Researcher: This site on ADP-ribose pyrophosphatase from Euryarchaeota mixes greasy leucine and isoleucine side chains with charged residues and the polar backbone of a strand. A nanobody has to cover the hydrocarbon while giving hydrogen-bond partners to any polar groups it shields from water.

The target is: MKRKEIVTSFLFKDGKILLLKRSNKVGTFRGKWAGVSGYIENENSLEAALREIKEETGVDSKYLELLKIGIPFDVNDSINDTTWSINPFLFLFKGDEIIIDWEHDTYEWIYPNEMENYDTVKNLKETLFNLIENADLK

The starting nanobody is: EVQLVESGGGLVQPGGSLTLSCAASGFTFSDYFMAWYRQAPGKKRELVAGVFTSGSTWYMDSVKGRFTISRDNAKNSVYLQMNSLRAEDTAVYYCAAIGERNGSLYYWGQGTLVTVSS

This is the structural model for those sequences.
């Protein structure tokens, strides 16, 4: 299997987290819900997380406070012949506005326990609960 | 009791330098991403620089090449060397600890004022 390093970030506001719906124009996981995700390039994982958040949601880093850095973990995806190394991040969102990019159809703010009602990318629930079970979200 | 105690703030002229220090106690320092945030009057706090438990660093664009963050796990301390200071760097600077490995919480210091003025 090929190995890919990615970030997956959740923006947190008012007890809710942001999910983005992948468009029918993307190559993988079409129509599925995800966090803010993208490849890590010649950069550390925080650099990738903030870059992808800006690209996918329009949110500048000054509207974000870092709440937790998750322990990276592997997800095997035989459909795409890939092992995904997931680098999780949790940010407090201090802004008001999300402007999604062309790769996504829409977004929703959900309570974490509502995630089971959404058709998500593989292991998204585990990624989220790895972060929030070890973070102070009061 | 968790404490993050900043020091080293003060008044400095443009082009000058300061070193901020943050002494930590009451938690397992090596489990935490250590960071400096700053807040100017009327603005939101923003992440200035951070250092992972691995030693890898991150800087906001406007301070790259001027600021250097470092950590000393033996002394439970994090530092921010600020060079070539500008008026726009005027802010209260906060030390923060954000859970990375087994760390479960995040902590903030009380802040130290940096004023860059002629």

Modeller: Every structure and outcome here is computed, and none has been tested experimentally. Numbering runs sequentially along each chain and follows no antibody scheme.

Researcher: The binder's Leu105, in CDR3, rests against target Asp136. What does p.Leu105Lys do?

Modeller: It gives a large predicted loss against the starting design. No reliable binding arrangement emerges, so contacts cannot explain it, however attractive a lysine near an aspartate looks.

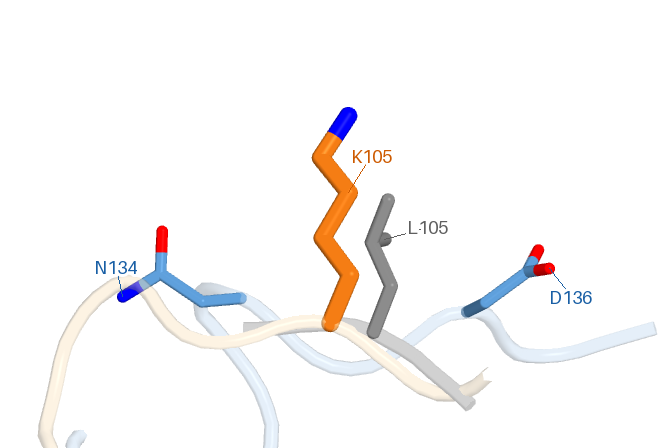
The p.Leu105Lys swap, with the old side chain gray, the new one orange, and target Asn134 and Asp136 blue. Throughout, dashed lines are the polar contacts of just the one model drawn; the text counts only contacts that most of the models share.

Researcher: What about p.Gly99Tyr + p.Tyr106Arg in CDR3? Gly99 shares a backbone-to-backbone hydrogen bond with target Ile69, and Tyr106 lies against target Leu67.

Modeller: Predicted affinity decreases. Arg106 keeps the Leu67 contact, forms a salt bridge with target Glu65 and bonds to the backbone of target Leu66. Tyr99, however, only grazes Ile69. Losing that backbone bond and some packing elsewhere may outweigh the additions, though neither swap is isolated.

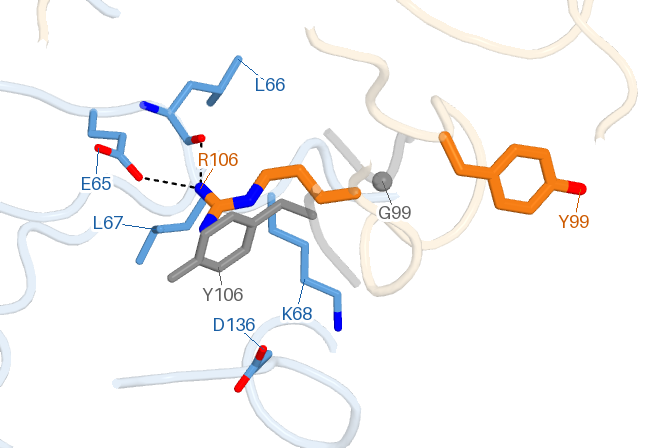
The p.Gly99Tyr + p.Tyr106Arg swaps beside target Glu65, Leu66, Leu67 and Lys68.

Researcher: Ile98 in CDR3 touches target Leu66, Leu67 and Lys68. How does p.Ile98Leu fare?

Modeller: It is predicted to destabilize the complex greatly, leaving no dependable pose to interpret. Moving the side chain's branch point may fit poorly in this version of the loop. The starting design remains the current lead.

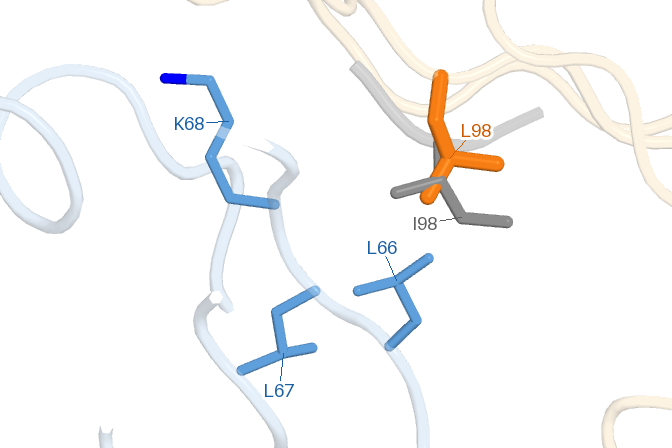
The p.Ile98Leu swap with target Leu66, Leu67 and Lys68.

Researcher: And p.Leu105Lys + p.Tyr106Asn, replacing the residues that meet target Asp136 and Leu67, respectively?

Modeller: That is a predicted gain, and both swaps enter the current lead. Asn106 hydrogen-bonds to the backbone of target Leu67, while Lys105 has no lasting partner. Binder Tyr37 gains contact with target Glu65, binder Ser56 bonds to target Asn44, and binder Ile98 reaches target Ile69, although binder Gly99 loses its backbone bond. Since Lys105 alone is unfavorable, Asn106 probably makes the difference, its short amide suiting an exposed strand backbone.

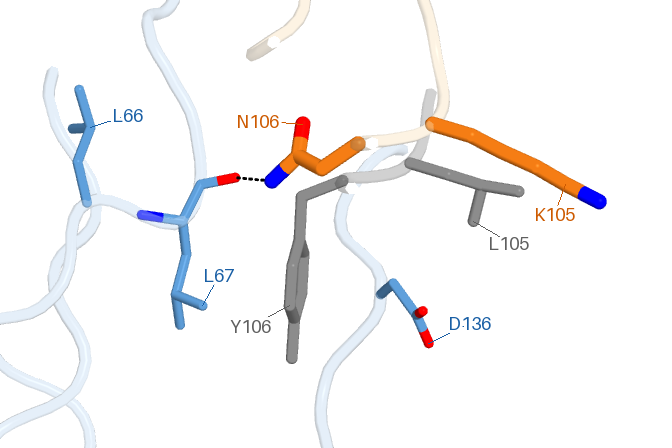
The p.Leu105Lys + p.Tyr106Asn swaps near target Leu66, Leu67 and Asp136.

Researcher: Trp58 in CDR2 covers target Leu46, Glu47 and Leu50 on a helix, and binder Gly99 now just brushes target Lys68 and Ile69. What follows from p.Trp58Leu + p.Gly99Leu?

Modeller: Predicted affinity decreases sharply, and the binder cannot be placed with confidence. Leucine may cover too little helix at 58 or crowd the loop at 99.

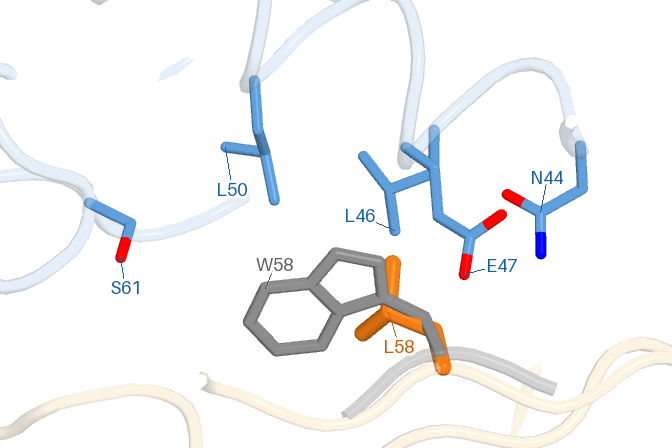
The p.Trp58Leu swap facing target Leu46, Glu47 and Leu50.

Researcher: Consider p.Thr57Met + p.Trp58Asn. In CDR2, Thr57 bonds through its backbone to target Asn44, next to the tryptophan on the helix.

Modeller: The predicted loss is large, with no trustworthy pose. Methionine retains the backbone groups, so suspicion falls more on replacing a broad ring with a small polar amide, though the pair cannot prove it.

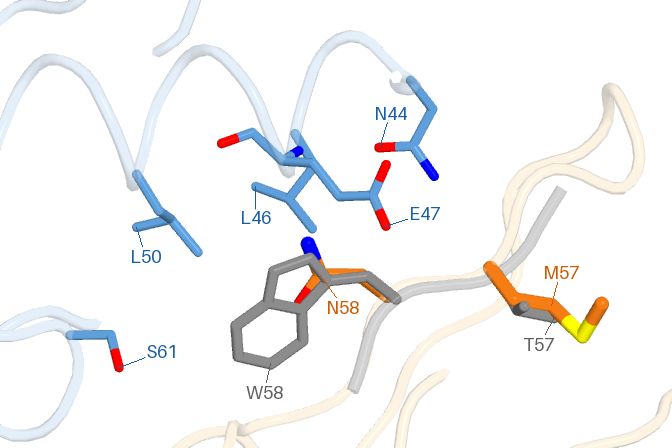
The p.Thr57Met + p.Trp58Asn variant laid onto the earlier pose, near target Asn44, Leu46, Glu47 and Leu50.

Researcher: Phe33 in CDR1 contacts target Leu46, Leu66 and Ile69, while binder Gly99 skims the strand. What happens with p.Phe33Val + p.Gly99Tyr?

Modeller: The pair is predicted to destabilize the complex severely, and its geometry is uncertain. Valine may be too short to span helix and strand, and tyrosine may not fit where glycine sits.

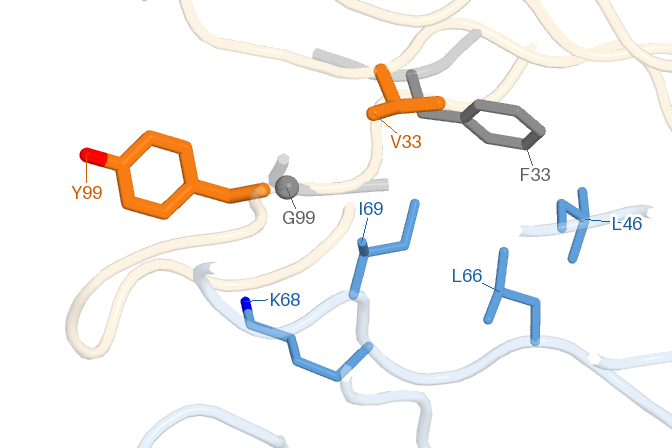
The p.Phe33Val + p.Gly99Tyr swaps with target Leu46, Leu66, Lys68 and Ile69.

Researcher: How about p.Trp58Ile + p.Asn106Val, changing the ring on the target helix and the amide bonded to target Leu67?

Modeller: A large predicted loss results, without a credible docking arrangement. Valine's side chain cannot hydrogen-bond and isoleucine offers less surface than tryptophan, so either could contribute.

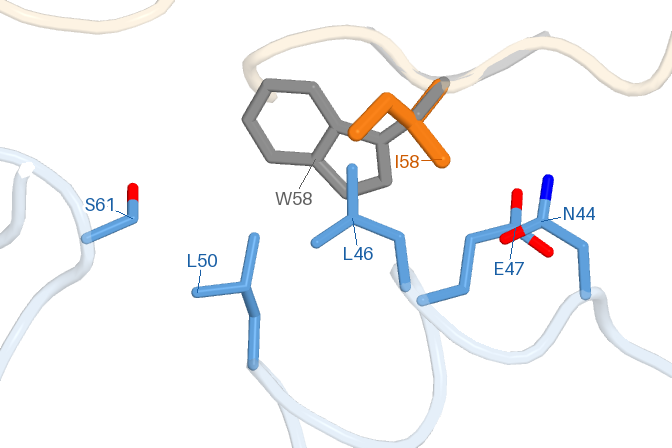
The p.Trp58Ile swap laid onto the earlier pose, beside target Leu46, Glu47 and Leu50.

Researcher: Arg101 in CDR3 makes only glancing contact with target Ile71. What does p.Arg101Lys change?

Modeller: Predicted affinity decreases, even though the backbone of Lys101 bonds to target Lys68. The charge is the same, and the contacts do not explain the loss.

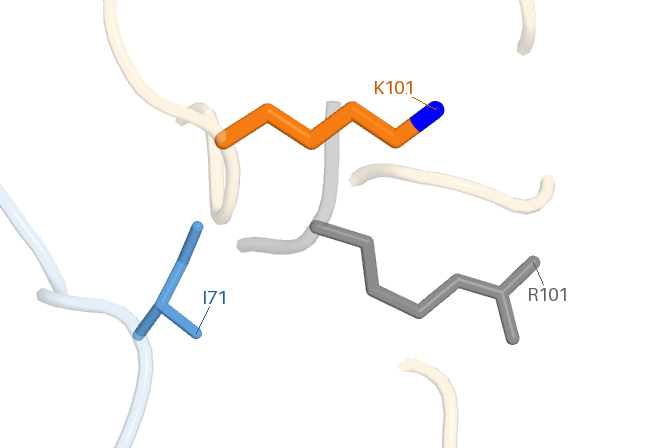
The p.Arg101Lys swap near target Ile71.

Researcher: Take p.Phe33Gln + p.Trp58Tyr. Both original rings touch target Leu46, with Phe33 extending to the strand and Trp58 along the helix.

Modeller: Predicted affinity decreases steeply, and no convincing pose remains. Glutamine may be too polar for this patch, or tyrosine an inadequate substitute for the larger indole.

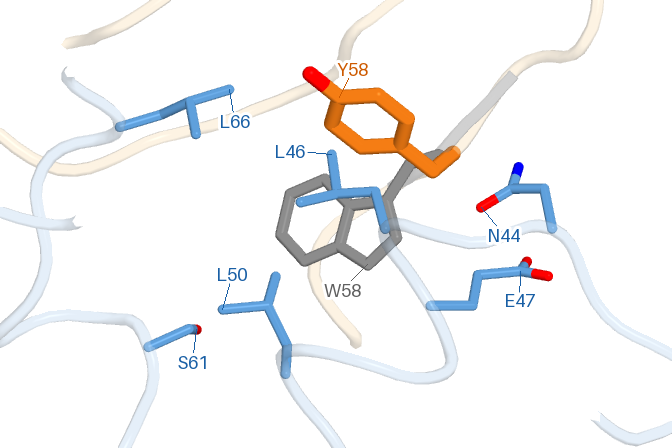
The p.Trp58Tyr swap laid onto the earlier pose, with target Leu46, Glu47, Leu50 and Leu66.

Researcher: Binder Thr57 and, in CDR3, Gly103 use their backbones to bond to target Asn44 and Lys68, respectively. What comes of p.Thr57Lys + p.Gly103Tyr?

Modeller: This variant is predicted to stabilize the complex and becomes the current lead. Lys57 preserves the backbone bond to Asn44, while Tyr103 exchanges the Lys68 bond for packing against target Asn134. The ring's added surface is a plausible cause, but the swaps arrive together.

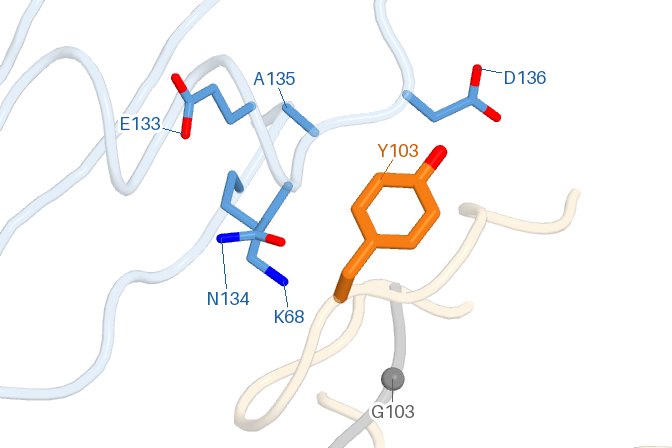
The p.Gly103Tyr swap, with the old binder laid onto the new pose, near target Lys68 and Asn134.

Researcher: Binder Ile98 now sits against target Leu66 and Ile69. What does p.Ile98Leu do in this setting?

Modeller: Predicted affinity increases greatly, and Leu98 joins the current lead. It touches just target Leu66, which the binder's framework Leu47 now also reaches. Binder Tyr103 gains packing against target Gly70 and a bond to the backbone of target Ile71, while binder Phe52 leaves target Ile69. The same swap is a large predicted loss in the starting design, so its value depends on the other swaps. Here it may let the altered loop settle differently.

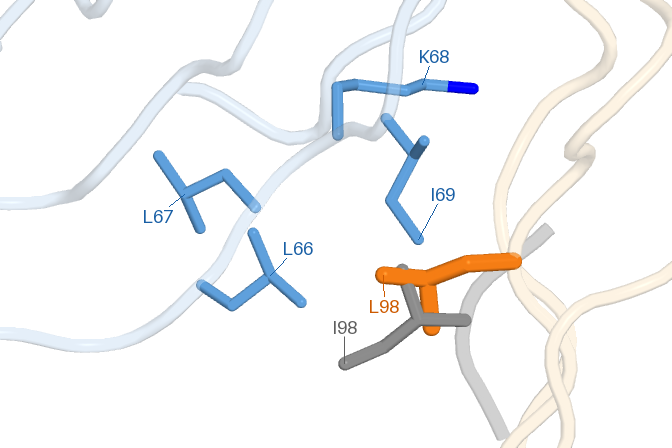
The p.Ile98Leu swap alongside target Leu66, Leu67, Lys68 and Ile69.

Researcher: With binder Lys57 bonded to target Asn44 and binder Leu98 against target Leu66, how does p.Lys57Thr + p.Leu98Phe compare?

Modeller: It is a predicted loss. Thr57 keeps the backbone bond, and Phe98 touches target Leu66, Leu67 and Ile69. But binder Leu47 loses Leu66, and binder Tyr103 trades its contact with target Leu131 and its backbone bond to target Asn134 for packing against target Lys68 and Asn134. The larger ring may displace its neighbors, although the reversion at 57 could also matter.

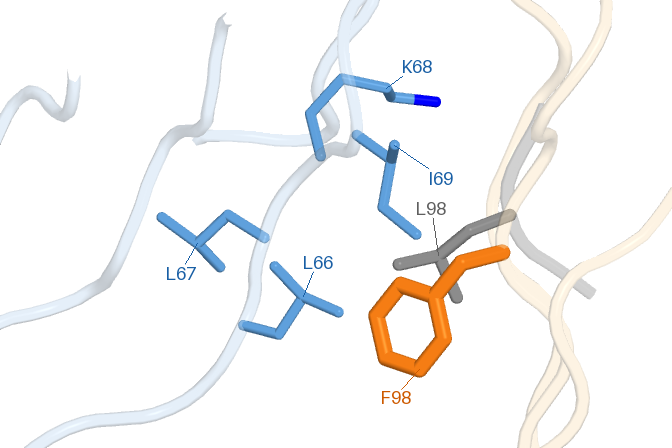
The p.Leu98Phe swap with target Leu66, Leu67, Lys68 and Ile69.

Researcher: Phe52 in CDR2 lies against target Asn44 and Leu46, and binder Trp58 still covers the helix. What about p.Phe52Tyr + p.Trp58Ser?

Modeller: Together they are predicted to destabilize the complex strongly, leaving the binder's placement unresolved. Serine's lack of a ring is a likely cause, and the effect of the added hydroxyl at 52 cannot be separated.

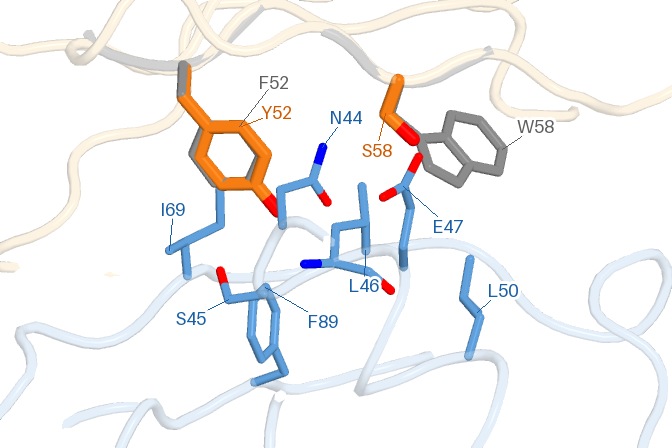
The p.Phe52Tyr + p.Trp58Ser variant laid onto the earlier pose, near target Asn44, Leu46, Glu47 and Leu50.

Researcher: And p.Phe52Val + p.Ser56Gly? Both CDR2 residues meet target Asn44, Phe52 by packing and Ser56 by a hydrogen bond.

Modeller: The predicted loss is again large, with no reliable structure for the complex. Valine has less reach, and glycine lacks the hydroxyl and may loosen the loop.

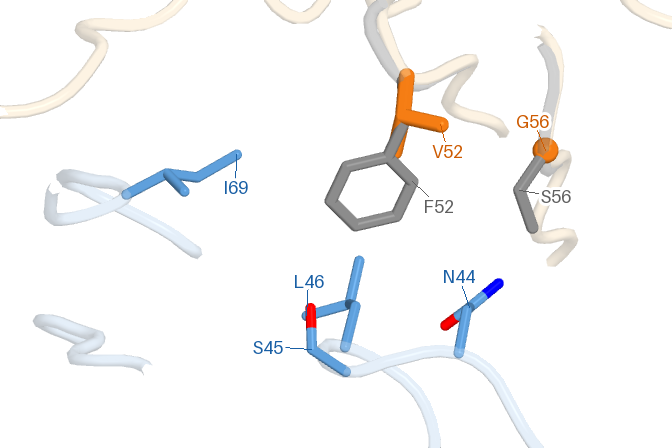
The p.Phe52Val + p.Ser56Gly variant laid onto the earlier pose, beside target Asn44, Ser45, Leu46 and Ile69.

Researcher: What does p.Trp58Lys do alone, where the indole meets target Leu46, Glu47 and Leu50?

Modeller: Predicted affinity decreases drastically, and no pose is dependable. This variant isolates position 58. Lysine could in principle pair with target Glu47, but broad, flat coverage of the leucines appears to matter more.

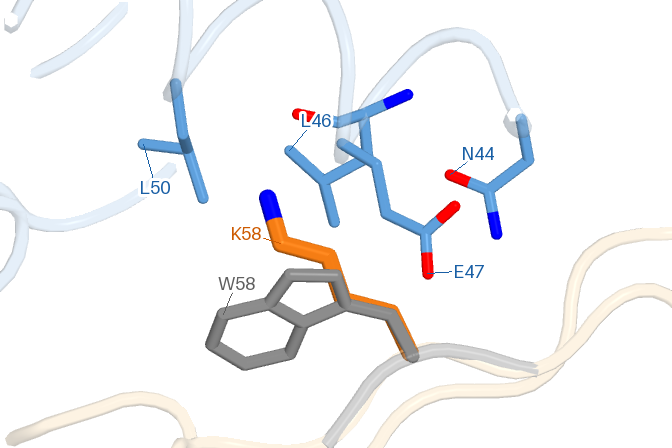
The p.Trp58Lys variant laid onto the earlier pose, with target Asn44, Leu46, Glu47 and Leu50.

Researcher: In CDR3, Gly99 lightly brushes target Ile69, and Asn102 does the same to target Ile71. How does p.Gly99Phe + p.Asn102Ile fare?

Modeller: It brings a large predicted loss. Phe99 still only grazes Ile69, and Ile102 finds no stable partner. Binder Leu47 loses target Leu66, and binder Tyr103 loses its backbone bond to target Asn134. The extra hydrophobic bulk seems to disturb the loop without adding useful packing.

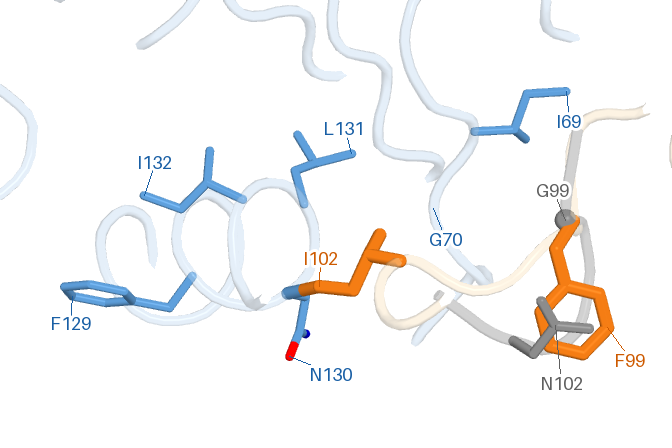
The p.Gly99Phe + p.Asn102Ile swaps, with the old binder laid onto the new pose, near target Ile69, Gly70, Asn130 and Leu131.

Researcher: Which design comes out best overall?

Modeller: The one carrying p.Thr57Lys + p.Ile98Leu + p.Gly103Tyr + p.Leu105Lys + p.Tyr106Asn, a large predicted gain over the start, with a confidently modelled interface.

Its sequence is: EVQLVESGGGLVQPGGSLTLSCAASGFTFSDYFMAWYRQAPGKKRELVAGVFTSGSKWYMDSVKGRFTISRDNAKNSVYLQMNSLRAEDTAVYYCAALGERNYSKNYWGQGTLVTVSS

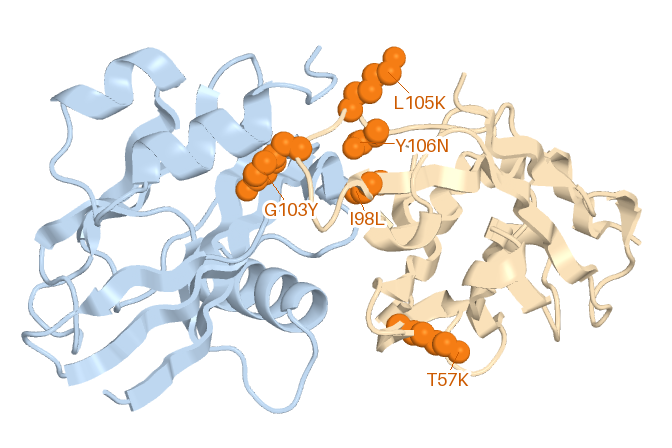
The whole final complex, with the target pale blue, the binder pale orange and side chains that differ from the start as orange spheres.

Researcher: So what does this target want from a binder?

Modeller: The predictions favor aromatic cover for its hydrophobic patch: binder Trp58 over target Leu46, Glu47 and Leu50, binder Phe52 against target Asn44 and Leu46, and binder Phe33 on target Leu66 and Ile69. The case is clearest for Trp58, as the other two change only in pairs. Nearby, binder Ser56 and the backbone of binder Lys57 bond to target Asn44.

Along the strand, they favor polar partners around compact aliphatic packing. Binder Asn106 bonds to the backbone of target Leu67 and to target Lys68, which also meets the backbone of binder Ser104. The binder's Leu47 and Leu98 touch target Leu66. In the framework, Tyr37 bonds to the backbone of target Leu66, Arg45 pairs with target Glu65, and Lys44 and Arg45 hold target Lys94. Further along, binder Tyr103 offers both packing and hydrogen bonds, covering target Gly70, Ile71, Asn130 and Leu131 and bonding to Ile71 and Asn134.

The predictions argue against shrinking the aromatic residues, or adding a charge merely because its opposite is nearby. Every variant with bulk at binder position 99 also loses, though always alongside another swap. Finally, they favor judging CDR3 swaps in context, since leucine at 98 is unfavorable in the starting design and strongly favorable in a later one.